Substitutions in an antibody against a bacterial helix-turn-helix regulator

The starting design is an antibody Fv that sits over a helix and the following loop of its target, a bacterial helix-turn-helix transcriptional regulator. All structures and outcomes here come from computer modelling, not measurement.

Target sequence: MDKEKLLKKFGEKVKLKRAELKLSQEELAFKCGFDRTYISLVERGLRNTSLSNLSILAEGLNTTISSLTEDL

Starting design: VH: QVQLQESGGGLVNLGGSMTLSCVASGFTFSKYAMSWVRQTPEKTLELVAAILAGSGITYYPDTLKGRVTISRDNAKKTLYLQMSSLNFEDTALYYCARIDADDANLDYWGQGTTVTVSS VL: DIELTQSPPSLPVSLGDQVSISCRSSQSYVAPGGVYYFHWYLQKPGQSPKLVIYKVSNRASGVPDRFSGSGSGTDFTLKISRVAAEDLGLYFCSQTYRMNITFGSGTKLEIK

Computed backbone of the complex, before any changes:
Amino acid sequence: MDKEKLLKKFGEKVKLKRAELKLSQEELAFKCGFDRTYISLVERGLRNTSLSNLSILAEGLNTTISSLTEDL
Amino acid sequence: QVQLQESGGGLVNLGGSMTLSCVASGFTFSKYAMSWVRQTPEKTLELVAAILAGSGITYYPDTLKGRVTISRDNAKKTLYLQMSSLNFEDTALYYCARIDADDANLDYWGQGTTVTVSS
Amino acid sequence: DIELTQSPPSLPVSLGDQVSISCRSSQSYVAPGGVYYFHWYLQKPGQSPKLVIYKVSNRASGVPDRFSGSGSGTDFTLKISRVAAEDLGLYFCSQTYRMNITFGSGTKLEIK
Repeated sequence: MDKEKLLKKFGEKVKLKRAELKLSQEELAFKCGFDRTYISLVERGLRNTSLSNLSILAEGLNTTISSLTEDL
Repeated sequence: QVQLQESGGGLVNLGGSMTLSCVASGFTFSKYAMSWVRQTPEKTLELVAAILAGSGITYYPDTLKGRVTISRDNAKKTLYLQMSSLNFEDTALYYCARIDADDANLDYWGQGTTVTVSS
Repeated sequence: DIELTQSPPSLPVSLGDQVSISCRSSQSYVAPGGVYYFHWYLQKPGQSPKLVIYKVSNRASGVPDRFSGSGSGTDFTLKISRVAAEDLGLYFCSQTYRMNITFGSGTKLEIK
């Protein structure tokens, strides 16, 4: 899977998980200690997140790295 | 104009319980995270609790977990704080404060309601 | 929890003075993109706290340009270039991290 397809697929999964929790991008950013622009870029597949930020993001989405990266 | 009005403070016995209320107006309450912040007699400020808008996800500092509950009623535009097992360190002026969505600061504060714990 | 050490605790001044208030955090936290969620509040006597500076250096609405903020890492500063009577009161630094909001111990700006 090329980089662009991977990041877009991951971003869509983040967006869906956030929506399930009824979180705005701003609220997910607040939970994670990120800024909303970072969340927006990740969700649009425009940011390649680090492993440490992936861990924080999974925690903010009440899930695990394993679950969040499943089927990518 | 954004307004936040706290109520429900007063004198309470050691070990007792109480509920504070904050009525909001002048903004779409259901779209904002909200918080309770207290100011001790020594004038220090402490977060007591926070609650997100749609999800209702809450945050409590470790020292207060298990004794406080933040909740909201979006239809009544009202924020609540329930406190139990009150001790003397809970004597403070309790503020309702709105959390800015983009900048995560406390952009509007109420006038506060005083809680005094006595024996 | 991130602890904020604010200094000085009291700052006696004459009107027109230039003053600086320092705040140091126990841990550096910067959001992706280099953003610090570090803010300054002023509480005038008998009033609720009001936002003065947000995200290090941005003035809140209605705050005069004699107020400026700076800093990075663990060290942050609020500067007032010409203290006016309406600037007197209790200043708090604050940091937001993952739904937690912590405050410095306060600096009282008062007339000598």

Residues are numbered sequentially along each chain, without an antibody numbering scheme. The target's Phe30 is surrounded by heavy Leu52, Ile99 and Ala104 and light Thr96 and Met99. CDR-H2 reaches the target's Lys22, Leu23, Glu27 and Lys31, while CDR-L1 lies along its Phe34, Asp35 and Tyr38. Light Arg98 forms a salt bridge with the target's Glu59. Each trial is compared with the parent sequence, the best design up to that point.

Q: What happens with threonine in place of heavy Ile57, in CDR-H2?

A: Predicted affinity is about the same. Isoleucine rests against the target's Lys31, which the smaller, more polar threonine only grazes, so that contact seems to matter little. The parent sequence stays.

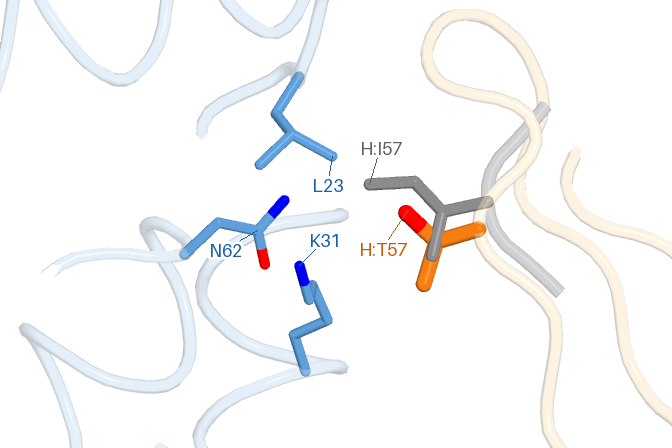
Threonine in place of heavy Ile57 near the target's Leu23, Lys31 and Asn62, with the old side chain gray, the new one orange and target residues blue. In every panel, a dashed line is a polar contact in that particular model; the text goes by what most predictions agree on, which may be fewer bonds.

Q: What about phenylalanine in place of light Tyr29, in CDR-L1?

A: The predicted loss is large, and the substitution is dropped. Tyrosine has no steady target contact, yet without its hydroxyl the model cannot place the antibody with confidence. The contacts do not explain why.

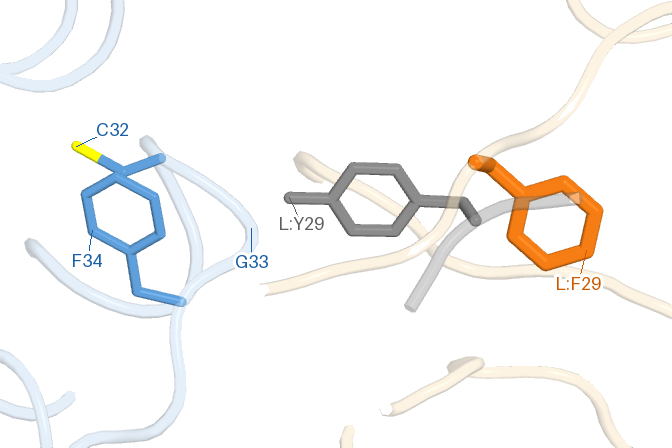
Phenylalanine in place of light Tyr29, with the target's Cys32, Gly33 and Phe34.

Q: How does alanine in place of heavy Gly54, in CDR-H2, fare?

A: It is computed to be favorable and enters the parent sequence. Both residues only brush the target's Lys22 and Glu27. Heavy Ser55 shifts its packing from the target's Leu23 to Lys22, and heavy Ile57 leaves Lys31. With no clear gain in contact, the benefit may come from alanine steadying a flexible loop.

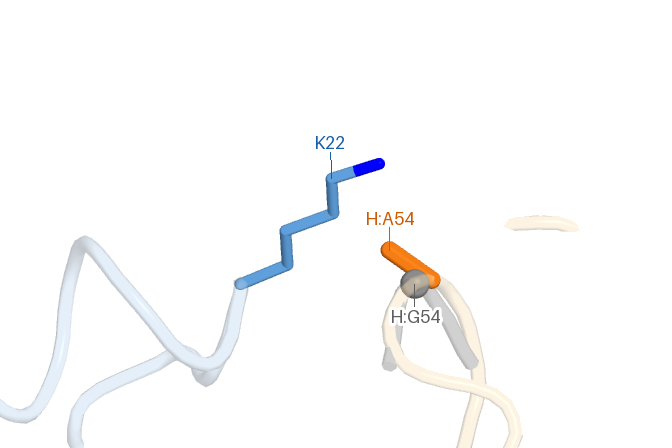
Alanine in place of heavy Gly54, with the target's Lys22.

Q: What does proline in place of heavy Asp102, in CDR-H3, do?

A: The modelled interface improves, and proline is carried forward. Aspartate puts a negative charge near the target's Glu26, whereas neutral proline lies against that residue. Heavy Ser55, Ile57 and Ala101 also gain contact with the target's Leu23, Lys31 and Phe30 respectively, while heavy Leu52 loses Lys31. Relief of repulsion may contribute, but these shifts leave the cause uncertain.

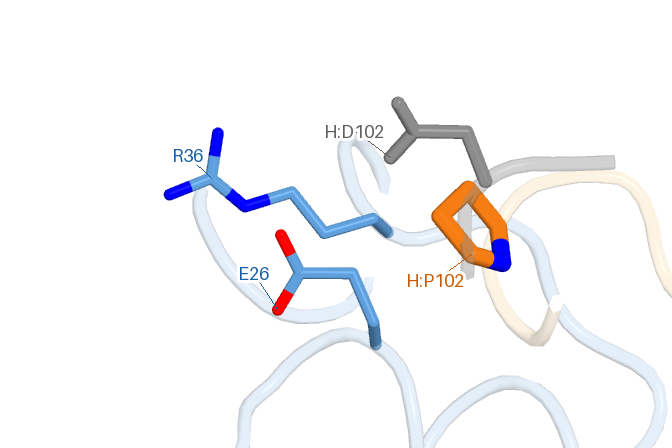
Proline in place of heavy Asp102, with the target's Glu26 and Arg36.

Q: What comes of methionine in place of light Thr96, in CDR-L3?

A: Predicted affinity falls sharply, so threonine stays. Both side chains meet the target's Phe30, but with methionine, light Tyr97 loses the target's Gly33 and light Tyr29 bonds to that backbone instead. The longer side chain probably crowds the space around Phe30 and disturbs its neighbors.

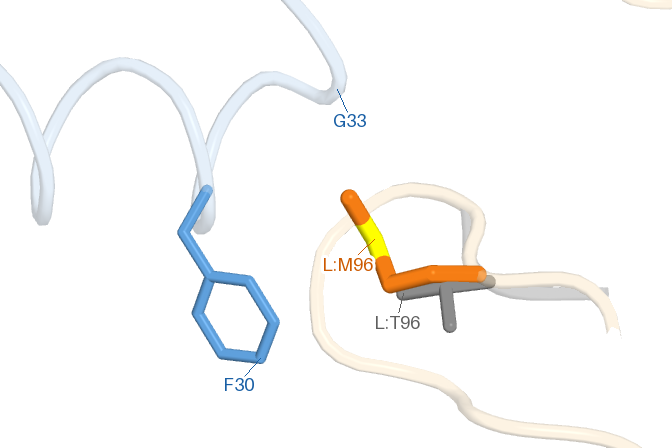
Methionine in place of light Thr96, with the target's Phe30 and Gly33.

Q: And tyrosine in place of heavy Ile99, in CDR-H3?

A: It scores far below the parent sequence and is discarded. Tyrosine contacts the target's Phe30 as isoleucine does, but light Arg98 loses its contact with the target's Ile56. Aromatic rings often pair well, yet this space may suit only a more compact side chain.

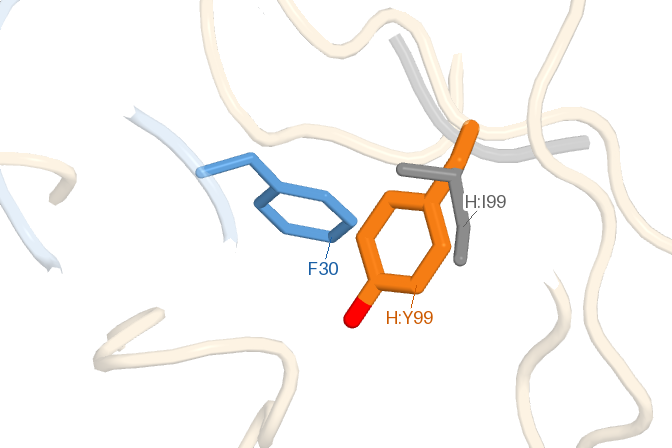
Tyrosine in place of heavy Ile99, with the target's Phe30.

Q: What is the effect of glycine in place of heavy Ala101, in CDR-H3?

A: This is a predicted loss, and alanine is retained. Alanine sits against the target's Glu26 and Phe30, while glycine merely skims Glu26. Heavy Leu52 regains the target's Lys31, but contacts with its Leu23 and Ile56 lapse. Removing the methyl group likely costs packing and loosens the loop.

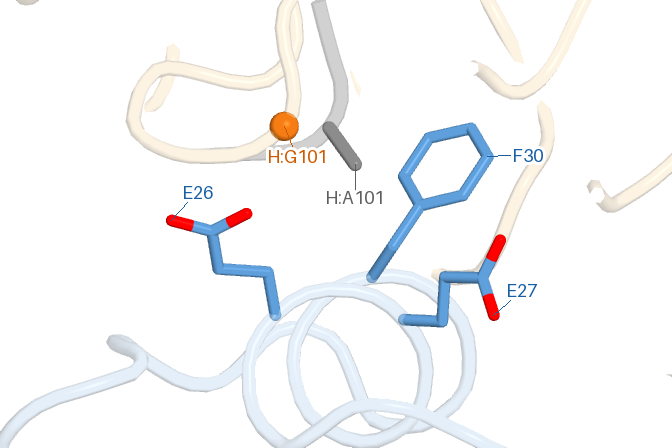
Glycine in place of heavy Ala101, with the target's Glu26, Glu27 and Phe30.

Q: How does threonine in place of light Gly33, in CDR-L1, turn out?

A: Predicted affinity rises, and threonine joins the parent sequence. Glycine has no lasting contact. Threonine hydrogen-bonds to the target's Asp35 through both backbone and side chain, and nestles against Asp35 and Tyr38. A hydroxyl is a natural partner for aspartate, and these contacts appear to outweigh heavy Ala101 losing the target's Phe30.

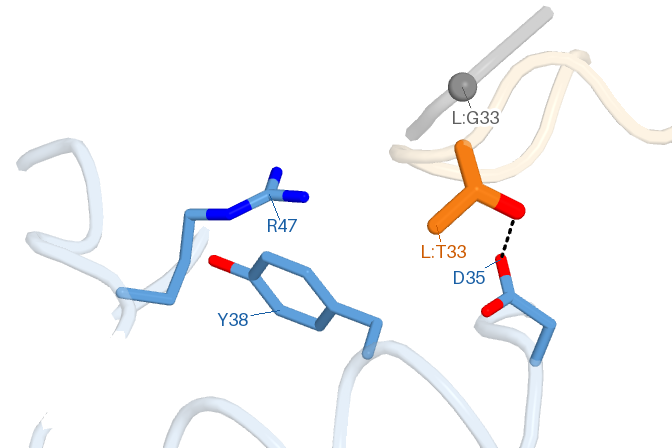
Threonine in place of light Gly33, with the target's Asp35, Tyr38 and Arg47.

Q: What about tryptophan in place of light Thr33?

A: The modelled interface deteriorates, so threonine remains. Tryptophan spreads over the target's Asp35, Thr37, Tyr38 and Leu41 but gives up the hydrogen bonds to Asp35. Heavy Ala101 regains the target's Phe30, while light Met99 loses its backbone bond there, and light Ala31 and Tyr97 lose the target's Phe34 and Gly33. Wider coverage seems a poor trade for these interactions.

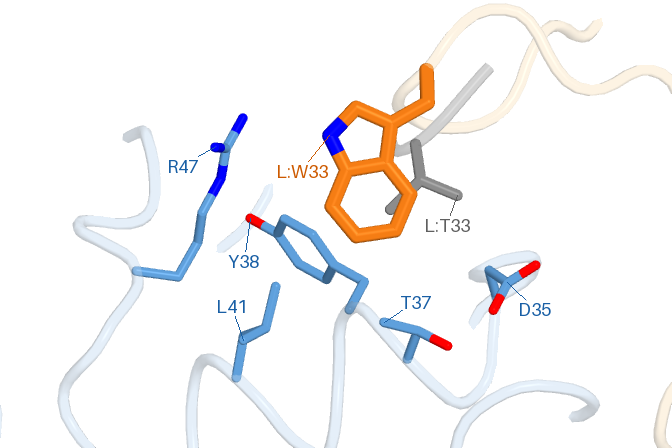
Tryptophan in place of light Thr33, with the target's Asp35, Thr37, Tyr38 and Leu41.

Q: What happens with aspartate back in place of heavy Pro102?

A: It scores level with the parent sequence, which keeps proline. Aspartate again brings like charge near the target's Glu26, but now also lies against it, and heavy Ala101 gains the target's Glu27 as heavy Ser55 loses Leu23. Proline's earlier advantage may depend on context, so charge repulsion alone is a weak explanation for it.

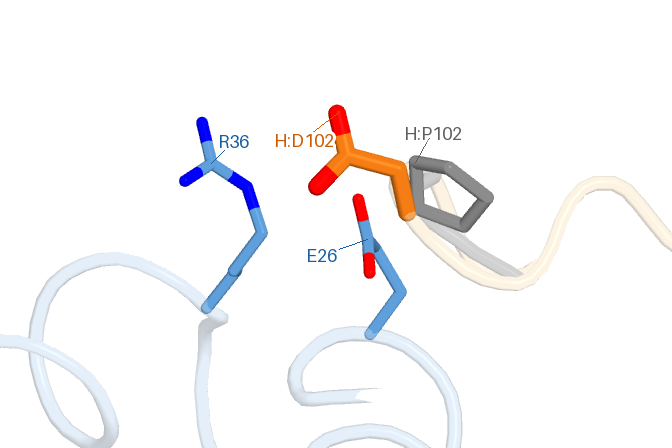
Aspartate in place of heavy Pro102, with the target's Glu26 and Arg36.

Q: How does serine in place of light Ala31, in CDR-L1, compare?

A: There is little predicted change, and alanine stays. Alanine touches the target's Phe34 and Asp35. Serine keeps Phe34 and hydrogen-bonds to Asp35, as light Tyr37 now does too. With light Thr33 already engaging that aspartate, further bonds may only repay the cost of displacing water.

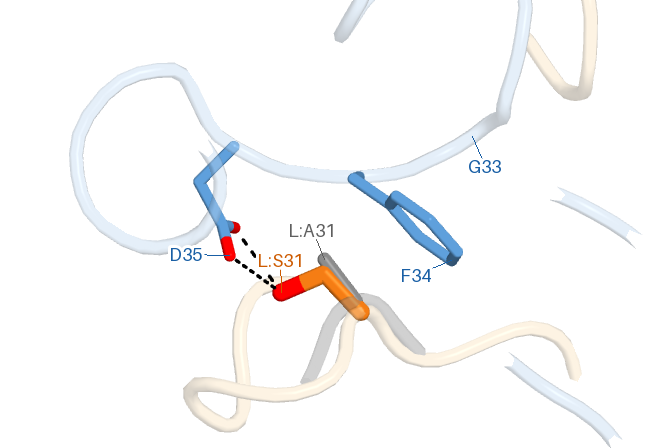
Serine in place of light Ala31, with the target's Gly33, Phe34 and Asp35.

Q: What does tryptophan in place of light Arg98, in CDR-L3, do?

A: It is computed to be strongly unfavorable and is set aside. Arginine runs along the target's Lys31, Cys32 and Ile56 and forms the salt bridge with Glu59. Tryptophan touches Cys32, Ile56 and Glu59 but leaves Lys31 and cannot pair with a charge. Losing the salt bridge is the likeliest cause, though bulk may contribute.

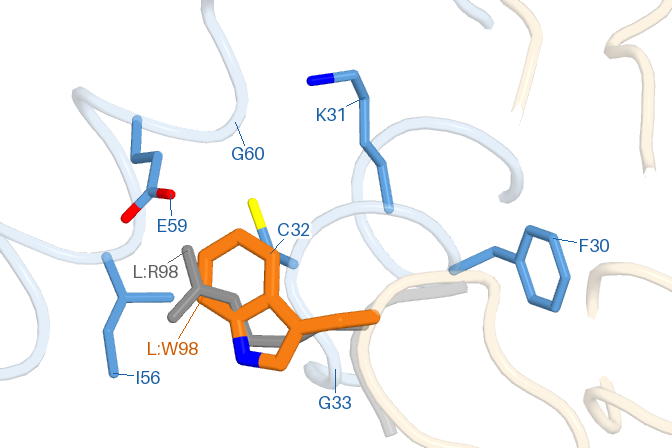
Tryptophan in place of light Arg98, with the target's Lys31, Cys32, Ile56 and Glu59.

Q: And leucine in place of heavy Ile57?

A: Predicted affinity holds steady, and the parent sequence is unchanged. Both isomers rest on the target's Leu23 and Lys31, and heavy Leu52 picks up Lys31. Together with the threonine trial, this suggests a tolerant position.

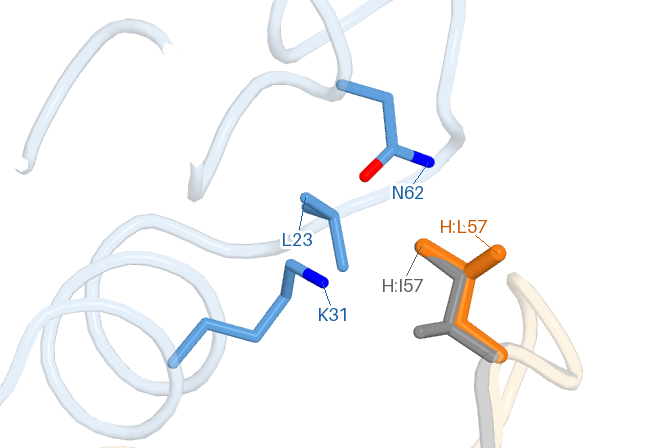
Leucine in place of heavy Ile57, with the target's Leu23, Lys31 and Asn62.

Q: What comes of tyrosine in place of light Met99, in CDR-L3?

A: The modelled interface deteriorates badly, so methionine is kept. Both residues form a backbone hydrogen bond with the target's Phe30 and lie against Phe30 and Lys31, so the contacts offer no explanation. Flexible methionine may fit where a rigid ring is strained.

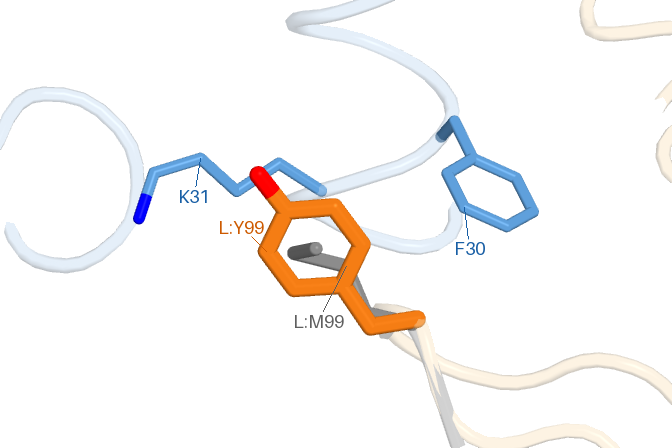
Tyrosine in place of light Met99, with the target's Phe30 and Lys31.

Q: How does glutamate in place of light Pro32, in CDR-L1, fare?

A: It scores below the parent sequence and is not adopted. Proline sits against the target's Phe34 and Tyr38. Glutamate keeps Tyr38, forms a salt bridge with the target's Arg47 and hydrogen-bonds to Asn53, but abandons Phe34. Light Thr33 also loses its backbone bond to the target's Asp35 and its contact with Tyr38. Proline's nonpolar ring and hold on the loop appear worth more than the new polar contacts.

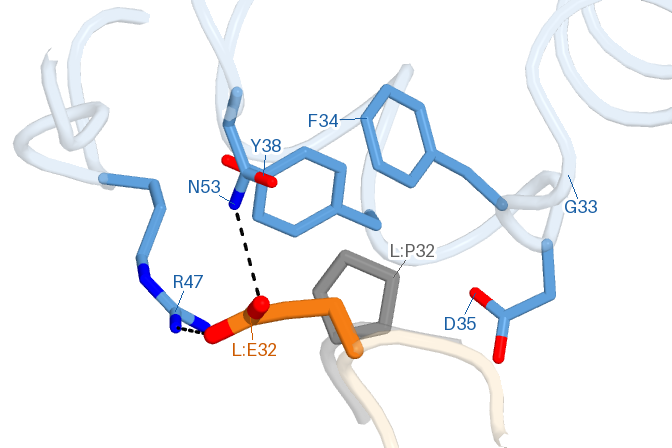
Glutamate in place of light Pro32, with the target's Phe34, Tyr38, Arg47 and Asn53.

Q: What is the effect of tryptophan in place of heavy Ala54?

A: Predicted affinity falls, and alanine remains. Alanine only grazes the target's Lys22, and tryptophan does little more, brushing Lys22 and Glu27, while heavy Ser55 loses the target's Leu23. The large ring seems to unsettle the loop without finding a surface to cover.

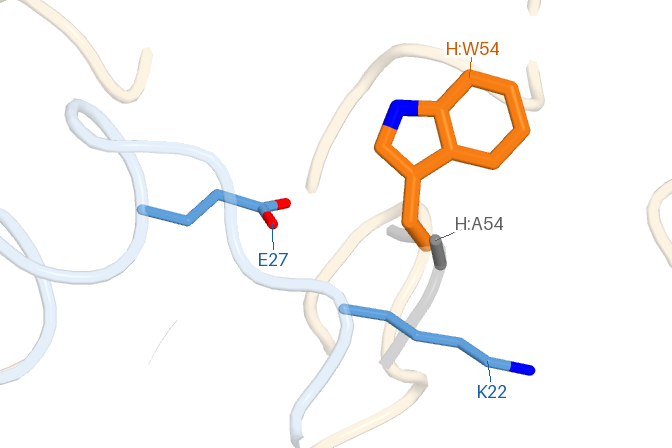
Tryptophan in place of heavy Ala54, with the target's Lys22 and Glu27.

Q: What about phenylalanine in place of light Ala60, in CDR-L2?

A: It is computed to be roughly neutral and is not carried forward. Neither residue makes steady contact with the target, so the added ring has no apparent partner.

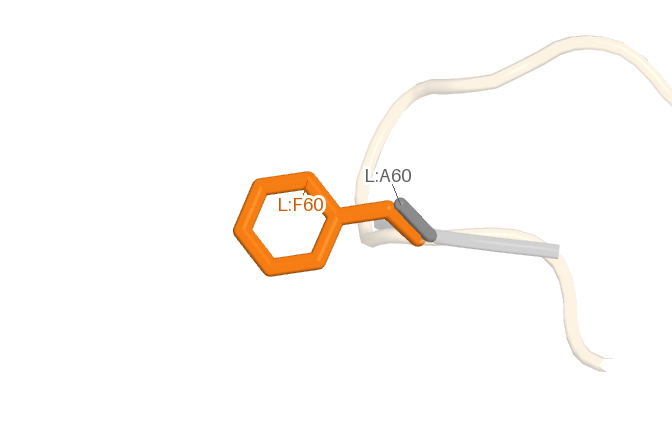
Phenylalanine in place of light Ala60, with no target residue close enough to be drawn.

Q: How does proline in place of heavy Ala54 turn out?

A: The result is a large predicted loss, and alanine stays. Proline presses against the target's Glu27, which heavy Ser55 now hydrogen-bonds. However, heavy Ser55 loses the target's Leu23, heavy Ile57 loses Lys31, and light Thr33 loses its backbone bond to Asp35. Proline's restricted backbone may reshape the loop and shift the whole antibody.

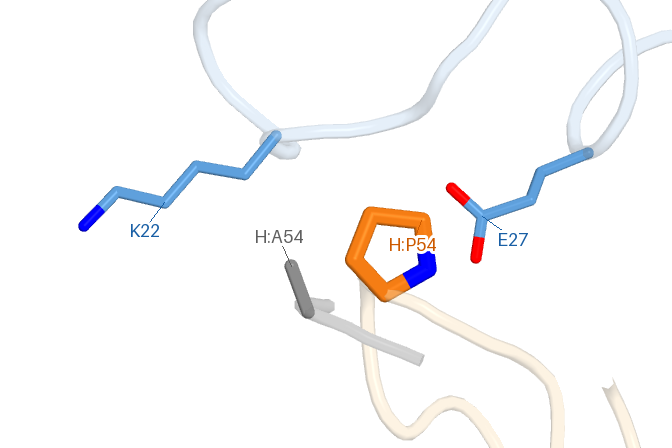
Proline in place of heavy Ala54, with the target's Lys22 and Glu27.

The best design overall carries alanine in place of heavy Gly54, proline in place of heavy Asp102 and threonine in place of light Gly33. It scores far above the starting design, and its interface is predicted with confidence.

Final design: VH: QVQLQESGGGLVNLGGSMTLSCVASGFTFSKYAMSWVRQTPEKTLELVAAILAASGITYYPDTLKGRVTISRDNAKKTLYLQMSSLNFEDTALYYCARIDAPDANLDYWGQGTTVTVSS VL: DIELTQSPPSLPVSLGDQVSISCRSSQSYVAPTGVYYFHWYLQKPGQSPKLVIYKVSNRASGVPDRFSGSGSGTDFTLKISRVAAEDLGLYFCSQTYRMNITFGSGTKLEIK

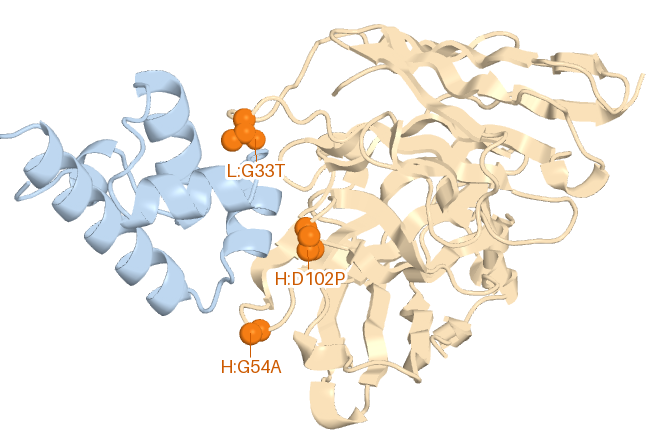
The whole final complex, with the target pale blue, the antibody pale orange and the side chains that differ from the start as orange spheres.

The predictions favor a close fit around the target's Phe30, with threonine at light 96, isoleucine at heavy 99 and methionine at light 99. The larger side chain tried at each brings a large predicted loss. They also favor arginine at light 98, facing the target's Glu59, and alanine over glycine at heavy 101, beside its Glu26. Along the target's Phe34, Asp35 and Tyr38, they favor proline at light 32 and a small hydrogen-bonding side chain, threonine, at light 33.

Alanine is the best residue tried at heavy 54, while proline's advantage at heavy 102 is less certain. Heavy 57 and light 31 and 60 tolerate the substitutions tried. The predictions argue against removing the hydroxyl of light Tyr29, adding bulk around the target's Phe30, or trading established packing and hydrogen bonds for a bigger ring or a new salt bridge.